User: The target is the bacterial Integron Cassette Protein Hfx-Cass5 domain-containing protein.

Target sequence: MVQHIPNTTVDRIEAIGIDANGSLWVKPATKTFPMMYREGMEVHWDASRQCLYSPLPREWSYLQWFCQINRAAAEQGVALVVDSQTQWNNLDQHLRDEIVRTVNKADLSG

Starting minibinder, 64 residues: QTAKELLNEFPKLLIRHTEKMIEFAKRIGISEKEAIKRYKEELPIFLKNFIKELIELIEKELAQ

Predicted starting complex, target first:
Amino acid sequence: MVQHIPNTTVDRIEAIGIDANGSLWVKPATKTFPMMYREGMEVHWDASRQCLYSPLPREWSYLQWFCQINRAAAEQGVALVVDSQTQWNNLDQHLRDEIVRTVNKADLSG
Amino acid sequence: QTAKELLNEFPKLLIRHTEKMIEFAKRIGISEKEAIKRYKEELPIFLKNFIKELIELIEKELAQ
């Protein structure tokens, strides 16, 4: 076997949404990220909500913020995936479709 | 890990945080000026979380 396989664990996204302040948040089903602050660039962990979140959007799309959250989780060894039970909050269908497409493309399931 | 050990790591953690921000800024293509602005917004969050972790270690050591 010559392929490089990162040491990652898969976790599902329980819920994903945009809060009242306009920040994108992602709630993992089982994993927590209390040390995200050390190396997660513009990705934060909220222990009370049990979710990862980004700052308010500036000139970037919500898809770009989702990609940053997903990358930050992957750097911590967790590959986040969506499934049929993922709850979507305050996200239009176009953005939901883009996120699903992005997660499927980035998933390195063996 | 002890509170003293975490405090000793702080300069390294801060340097690494700053380096990661610079790498991030280059990857997403924002100017140095915009990167500095974002870093100023993010640094308080980094410090708050570091202090939280330190307090948790101190509480654990005092509870022994």
């Amino acid at each position: 076997m010559v392929q490089h396989i990162p040491n990652t664990t898969v976790d599902r996204i329980e819920a994903i949404g945009i809060d009242a302040n306009g920040s994108l948040w992602v709630k993992p089903a089982t994993k927590t990220f209390p040390m995200m602050y050390r190396e997660g660039m513009e990705v934060h962990w909220d222990a009370s909500r049990q979710c990862l979140y980004s700052p308010l959007p500036r000139e970037w799309s919500y898809l770009q913020w989702f990609c940053q959250i997903n990358r930050a989780a992957a750097e911590q060894g967790v590959a986040l995936v969506v499934d049929s039970q993922t709850q979507w909050n305050n996200l239009d269908q176009h953005l939901r479709d883009e996120i699903v497409r992005t997660v499927n493309k980035a998933d390195l399931s063996g | 890990q002890t509170a003293k050990e975490l405090l000793n790591e702080f300069p390294k953690l801060l340097i690494r945080h700053t380096e990661k921000m610079i790498e991030f800024a280059k990857r997403i293509g924002i100017s140095e000026k915009e990167a500095i602005k974002r870093y100023k917004e993010e640094l308080p969050i980094f410090l708050k979380n570091f202090i939280k972790e330190l307090i948790e270690l101190i509480e654990k050591e005092l509870a022994q």

Where do they meet?

Expert: Two binder helices lie across a site made of the target's helical residues Y37, R38, E39, W65, Q68, R71 and E75, strand residue H44, and loop residues M35, M41, E42, R58, E59 and W60. Every structure and outcome here is a model's prediction, and none comes from experiment.

User: What happens with I28W, E42W, F46N and N49V?

Expert: In helix 1, I28 rests on target W60. In helix 2, E42 meets target E42 and H44, F46 covers target Y37 and R38, and N49 touches that same tyrosine. This trial ranks far lower than the start, which remains the baseline. No reliable pose emerges, so contacts cannot explain the drop.

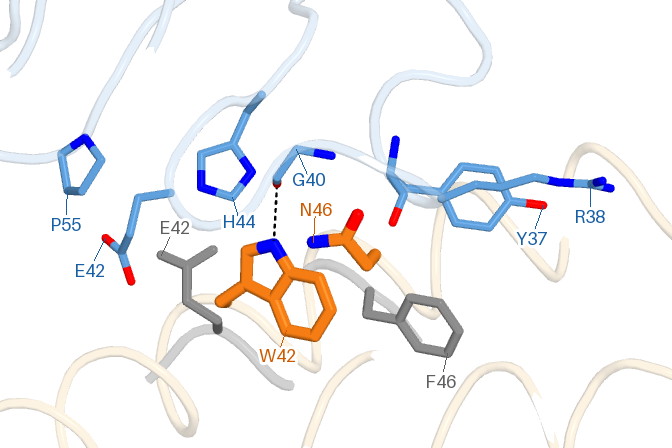
E42W and F46N near target Y37, R38, E42 and H44, with old side chains gray, new ones orange and target residues blue. Each close-up shows one of several predicted models, with close polar atoms joined by dashes; the text goes by what most predictions agree on, which may be fewer bonds.

User: What about L13D?

Expert: L13, in helix 1, lies against target R38. The edit is predicted to be deleterious. Aspartate finds no lasting contact despite the arginine's opposite charge, and binder R16 stops packing against target E39. Leucine's nonpolar reach probably suits this spot better than a short acid.

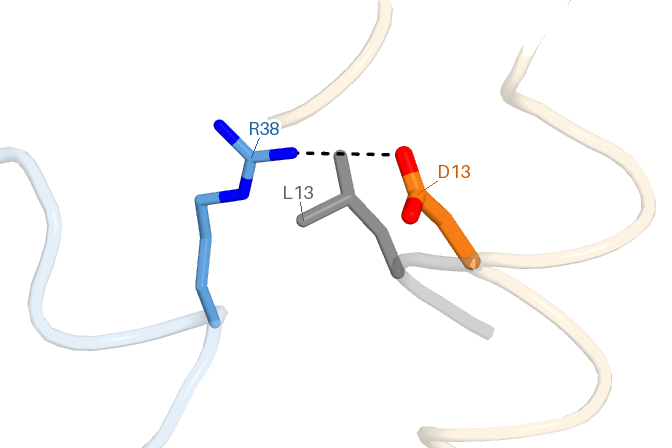
L13D beside target R38.

User: And M21W with E34Y?

Expert: M21 in helix 1 touches target M41, while E34 in helix 2 only grazes target R58. The pair ranks higher and becomes the baseline. W21 spans target M41 and E42, and Y34 lies along target R58, E59 and W60. The rings plausibly cover more of these loops, though neither edit can be credited alone.

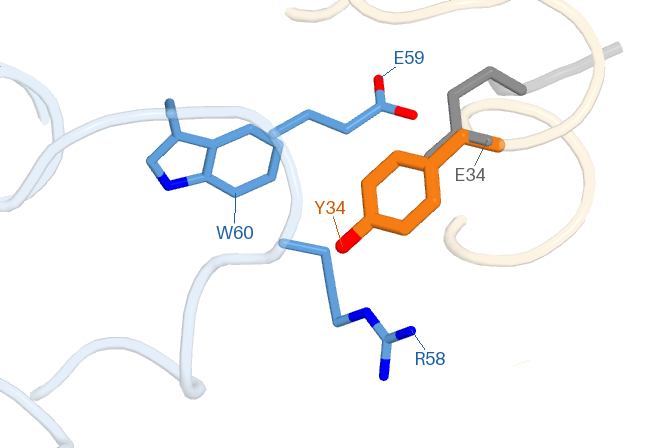
E34Y beside target R58, E59 and W60.

User: How do R27L, E42Q, F46Y and N49H fare?

Expert: R27, in helix 1, hydrogen bonds to target Q68, and binder E42 to target H44. F46 and N49 share target Y37, with F46 also on target R38. The result is a poorer predicted binder. L27 loses steady contact and Q42 switches its bond to target E42, while Y46 and H49 keep their partners. The lost bonds may outweigh any relief from like-charge repulsion.

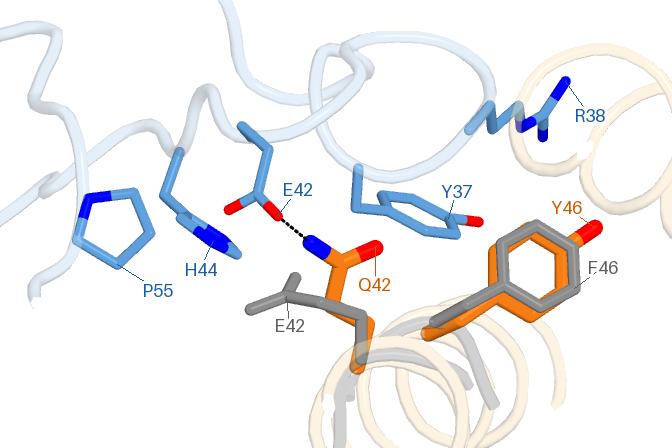
F46Y and E42Q near target Y37, R38, E42 and H44.

User: What of H17F, W21K, Y34E and E59K?

Expert: H17, in helix 1, bonds to the backbone of target R38 and touches target M41. W21 covers target M41 and E42, Y34 lines target R58 to W60, and binder E59 in helix 2 has no regular partner. The combination ranks lower. F17 and K21 meet target G40, K21 forms a salt bridge with target E42, and E34 and K59 hold no contact. The bridge perhaps fails to repay the lost aromatic packing.

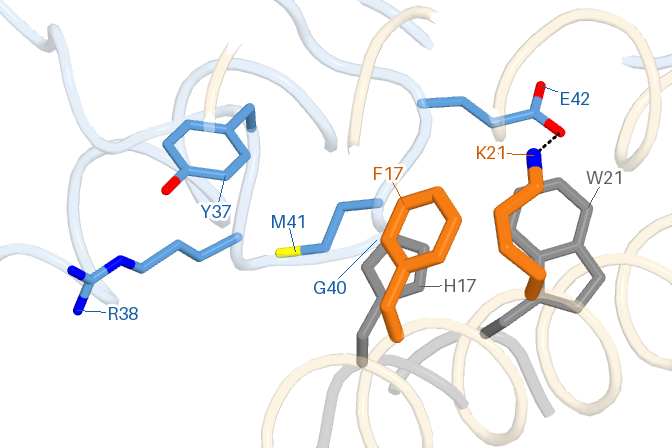
H17F and W21K near target R38, G40, M41 and E42.

User: And E59K alone?

Expert: Binder E59 makes no persistent contact with the target. Reversing its charge is predicted to be beneficial, and K59 joins the baseline. Lysine gains no partner either, so the contacts offer no explanation, although an effect on overall charge or helix stability is possible.

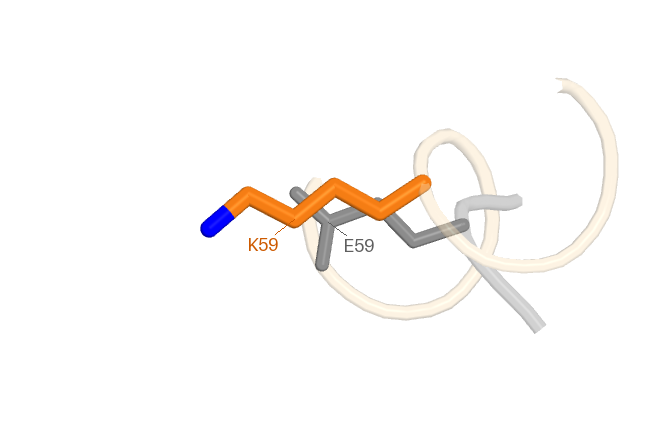
E59K on the binder, with no target residue near enough to draw.

User: What do N8Q, H17F, Y34E and Y39F do?

Expert: N8 in helix 1 and Y39 in helix 2 lack steady partners. H17 meets target R38 and M41, and Y34 lines target R58 to W60. This set ranks higher, and all four edits carry forward. F17 stays on target M41 without the backbone bond, E34 sits near the like-charged target E59, and Q8 and F39 remain unengaged. Elsewhere, binder F24 reaches target W65, while binder I28 and R38 gain target E59, which may account for the improvement. Since H17F, Y34E and E59K are all now in the baseline, W21K looks like the liability in their earlier combination, though it is never isolated.

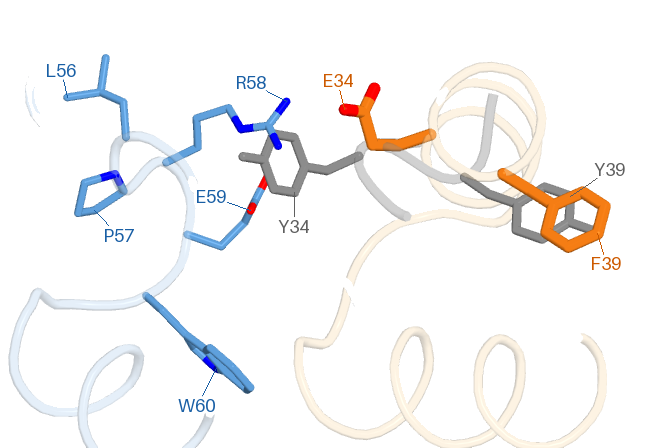
Y34E and Y39F near target R58, E59 and W60.

User: How about W21I, I28Y, E42N and E53H?

Expert: W21 covers target M41 and E42, I28 touches target E59, W60 and W65, and binder E42 bonds to target H44. E53, in helix 2, engages target M35, Y37 and R38. The variant is a much poorer predicted binder. I21 loses contact, Y28 keeps only W60, and N42 retains the H44 bond. H53 still bonds to Y37 but lacks the salt bridge to target R38. Lost packing and lost charge pairing could both contribute.

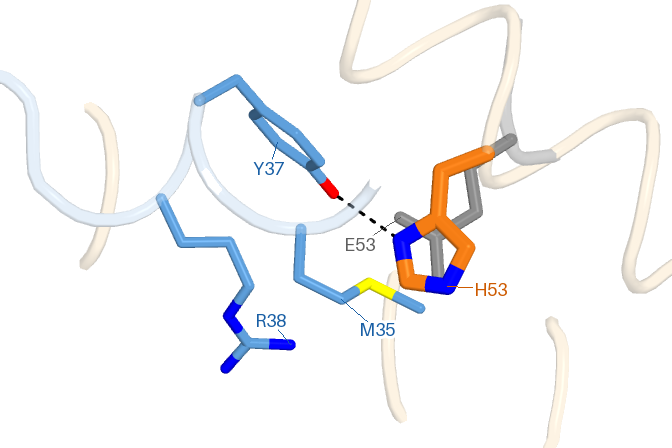
E53H beside target M35, Y37 and R38.

User: What follows from K20R with F24L?

Expert: Both sit in helix 1. K20 lies on target E39 and M41 and pairs with target E75, while F24 nestles among target M41, E42, W60, W65 and Q68. Together the edits are predicted to be strongly deleterious. R20 bridges to both E39 and E75, but L24 misses W65 and Q68, and binder positions 17, 20 and 21 all leave M41. An extra salt bridge apparently cannot replace that packing.

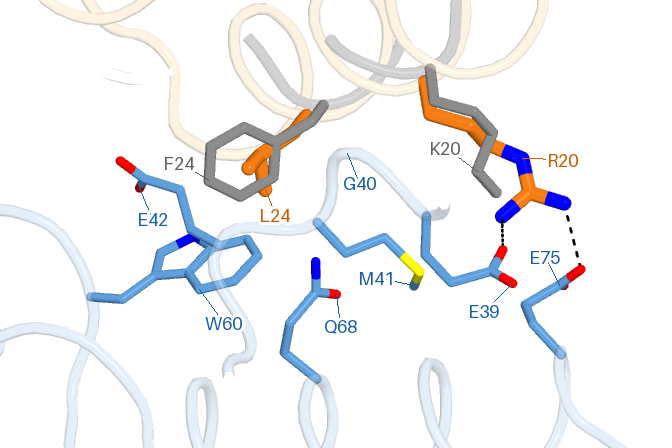
F24L and K20R among target E39, M41, W60, Q68 and E75.

User: And F50I?

Expert: F50, in helix 2, leans on target Y37. With isoleucine the design ranks lower. I50 touches the same residue, so no lost partner explains it, but a flat ring may fit tyrosine better than a branched chain does.

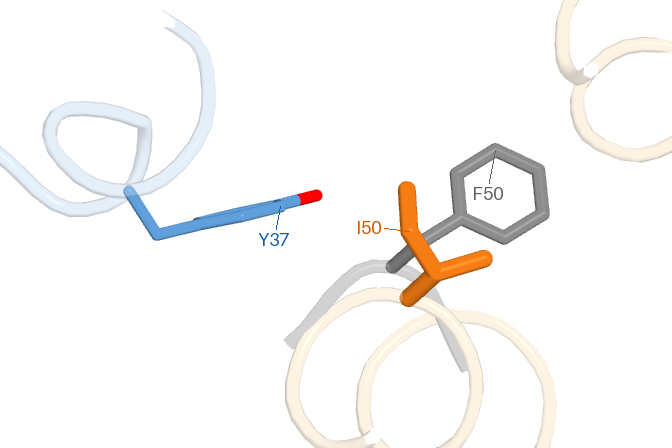
F50I beside target Y37.

User: What about L13Y and F46V?

Expert: L13 and F46 both contact target R38, and F46 also covers target Y37. The ranking falls far below the baseline. Y13 keeps its partner and adds a hydrogen bond to it, while V46 reaches only Y37. Valine may leave a gap, or tyrosine may fit awkwardly; this trial cannot separate the two.

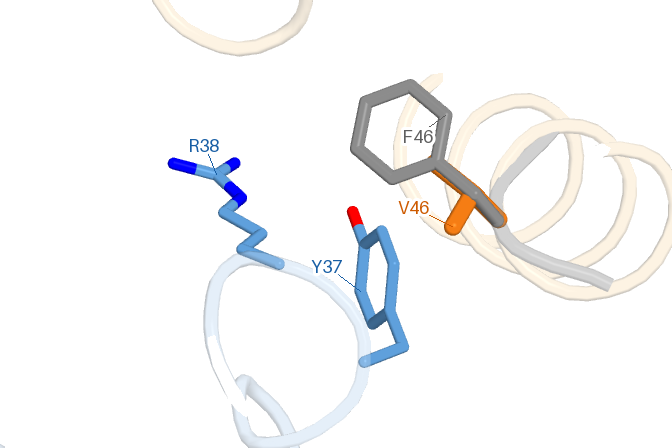
F46V beside target Y37 and R38.

User: How do W21I, F24I, I28L and E53L turn out?

Expert: W21, F24 and I28 together cover the target patch around M41, W60 and W65, and E53 bonds to target Y37 and R38. Predicted binding is far poorer, and the binder cannot be placed with confidence. All the replacements are hydrophobic, which suggests that hydrophobicity is insufficient without the original shapes and polar contacts.

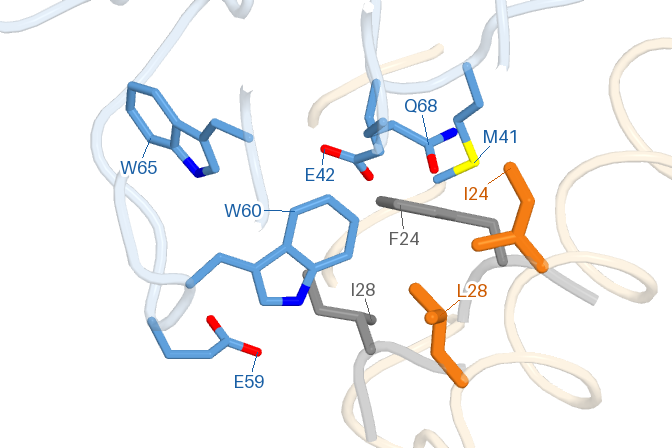
F24I and I28L near target M41, W60, W65 and Q68.

User: And R27S with R38E?

Expert: R27 touches target W60 and bonds to target Q68. Binder R38, in helix 2, bridges to target E42 and E59 while lying against target R58. These edits are predicted to be highly deleterious. S27 merely brushes W60, and E38 pairs with R58 but faces the like charge of target E42. Serine is probably too short, and the acids may favor a positive neighbor.

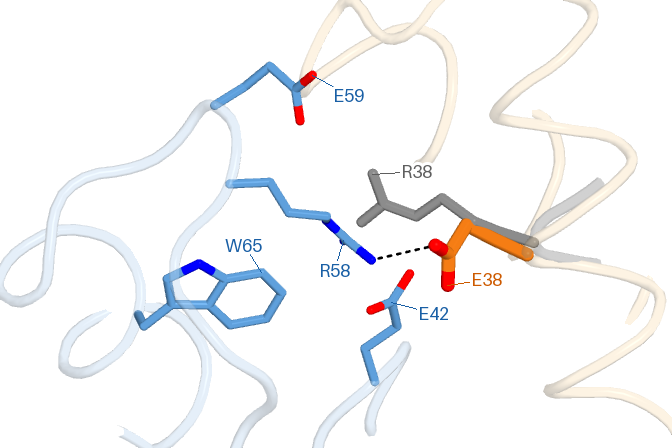
R38E among target E42, R58, E59 and W65.

User: What happens with F24N, I28T, I45V and F46I?

Expert: F24 and I28 share target W60 and W65, I45 in helix 2 touches target H44, and F46 covers target Y37 and R38. This design ranks much lower. N24 and T28 retain only W60, V45 keeps H44, and I46 keeps only Y37. The smaller side chains likely thin the packing along both helices.

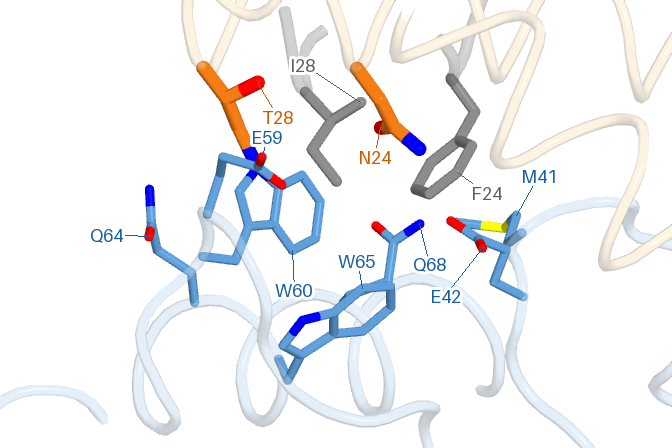
F24N and I28T near target M41, W60, W65 and Q68.

User: What about R38Q and I45T?

Expert: Binder R38 pairs with target E42 and E59, and I45 rests on target H44. The outcome is a far poorer predicted binder. Q38 hydrogen bonds to target R58 but forms neither salt bridge, and T45 scarcely reaches H44. Either loss could be responsible.

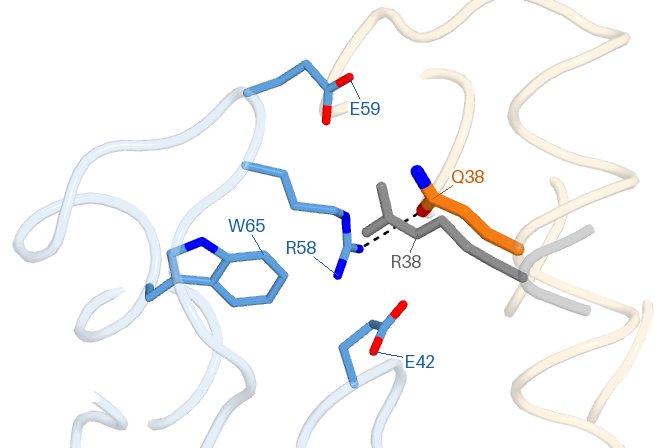
R38Q near target E42, R58 and E59.

User: And K20Y?

Expert: K20 runs across target E39 and M41, with its charge paired to target E75. The predicted effect is strongly deleterious. Y20 preserves both packing partners but loses the salt bridge, pointing to the positive charge as an important feature here.

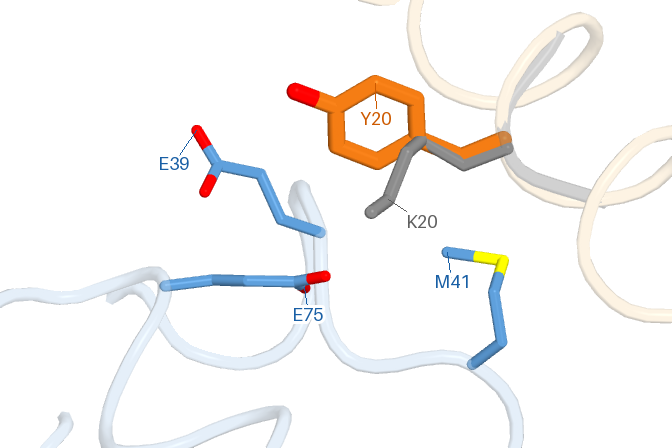
K20Y beside target E39, M41 and E75.

User: How does R38V fare?

Expert: Binder R38 links target E42 and E59, next to target R58. Valine ranks far lower. It touches target E42 and R58 without any salt bridge, and binder W21, F24 and I28 each lose a contact. As with glutamate and glutamine here, the likely cost is the missing positive charge, and this time no other edit clouds the comparison.

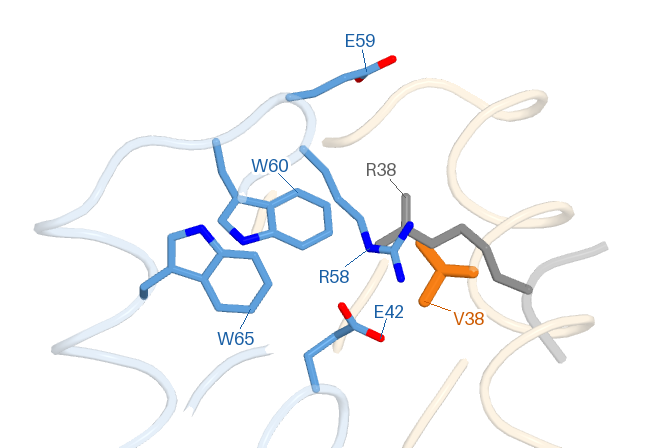
R38V near target E42, R58, E59 and W60.

User: What do F24Y and R27N do?

Expert: F24 sits among target M41, E42, W60, W65 and Q68, and R27 shares W60 and Q68. The pair makes a much poorer predicted binder. Y24 adds a hydrogen bond to target E42, but N27 hardly meets W60 and neither reaches Q68. Losing Q68 may matter, as may placing a hydroxyl in a largely nonpolar spot.

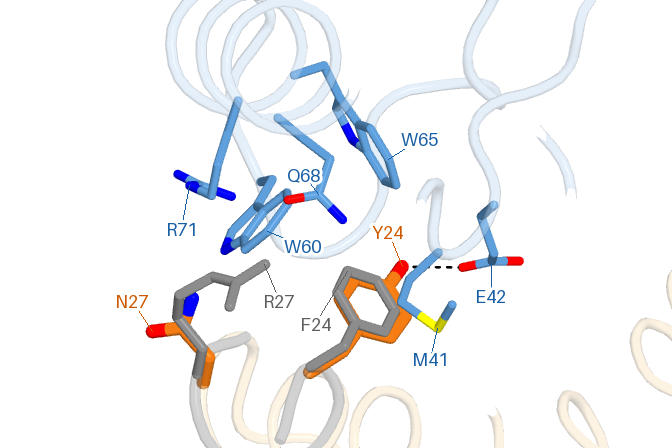
F24Y and R27N near target E42, W60, Q68 and R71.

User: And I28V with E42K?

Expert: I28 contacts target E59, W60 and W65. Binder E42 bonds to target H44 beside the like-charged target E42. The edits are predicted to be deleterious. K42 turns that repulsion into a salt bridge but gives up H44, V28 misses W65, and binder F17 and W21 leave target M41. Those losses seem to outweigh the better charge match.

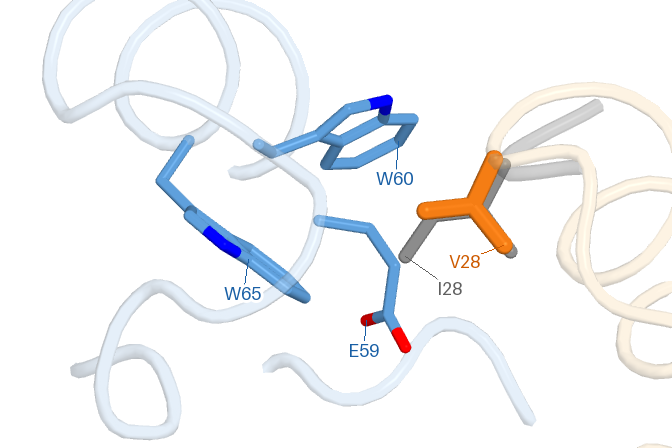
I28V beside target E59, W60 and W65.

User: Which design ranks highest overall?

Expert: The baseline carrying N8Q, H17F, M21W, Y39F and E59K, with position 34 back at glutamate. It ranks far higher than the start, and its predicted interface is confident.

Final sequence: QTAKELLQEFPKLLIRFTEKWIEFAKRIGISEKEAIKRFKEELPIFLKNFIKELIELIKKELAQ

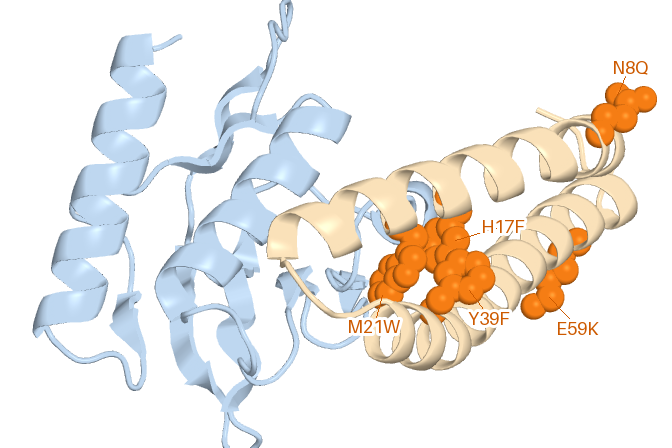
The final complex, with the target pale blue, the binder pale orange and side chains that differ from the start as orange spheres.

User: What does this target want from a binder?

Expert: The predictions favor large nonpolar side chains on helix 1, with F17, W21, F24 and I28 covering the patch formed by target M41, W60 and W65. They also favor two long positive residues: K20 for target E75, and binder R38 for target E42 and E59. Around target Y37 and R38, the preferred set is leucine at 13, phenylalanines at 46 and 50, and glutamate at 53. Binder R27 supplies a hydrogen bond to target Q68, while binder E42 and I45 hold target H44.

Single edits support the choices at 13, 20, 38 and 50, along with lysine at 59 away from the interface; the rest is inferred from grouped edits. The predictions discourage shrinking the packing residues, removing the positive charge at 20 or 38, and accepting a new polar contact at the expense of packing on target M41 or W65.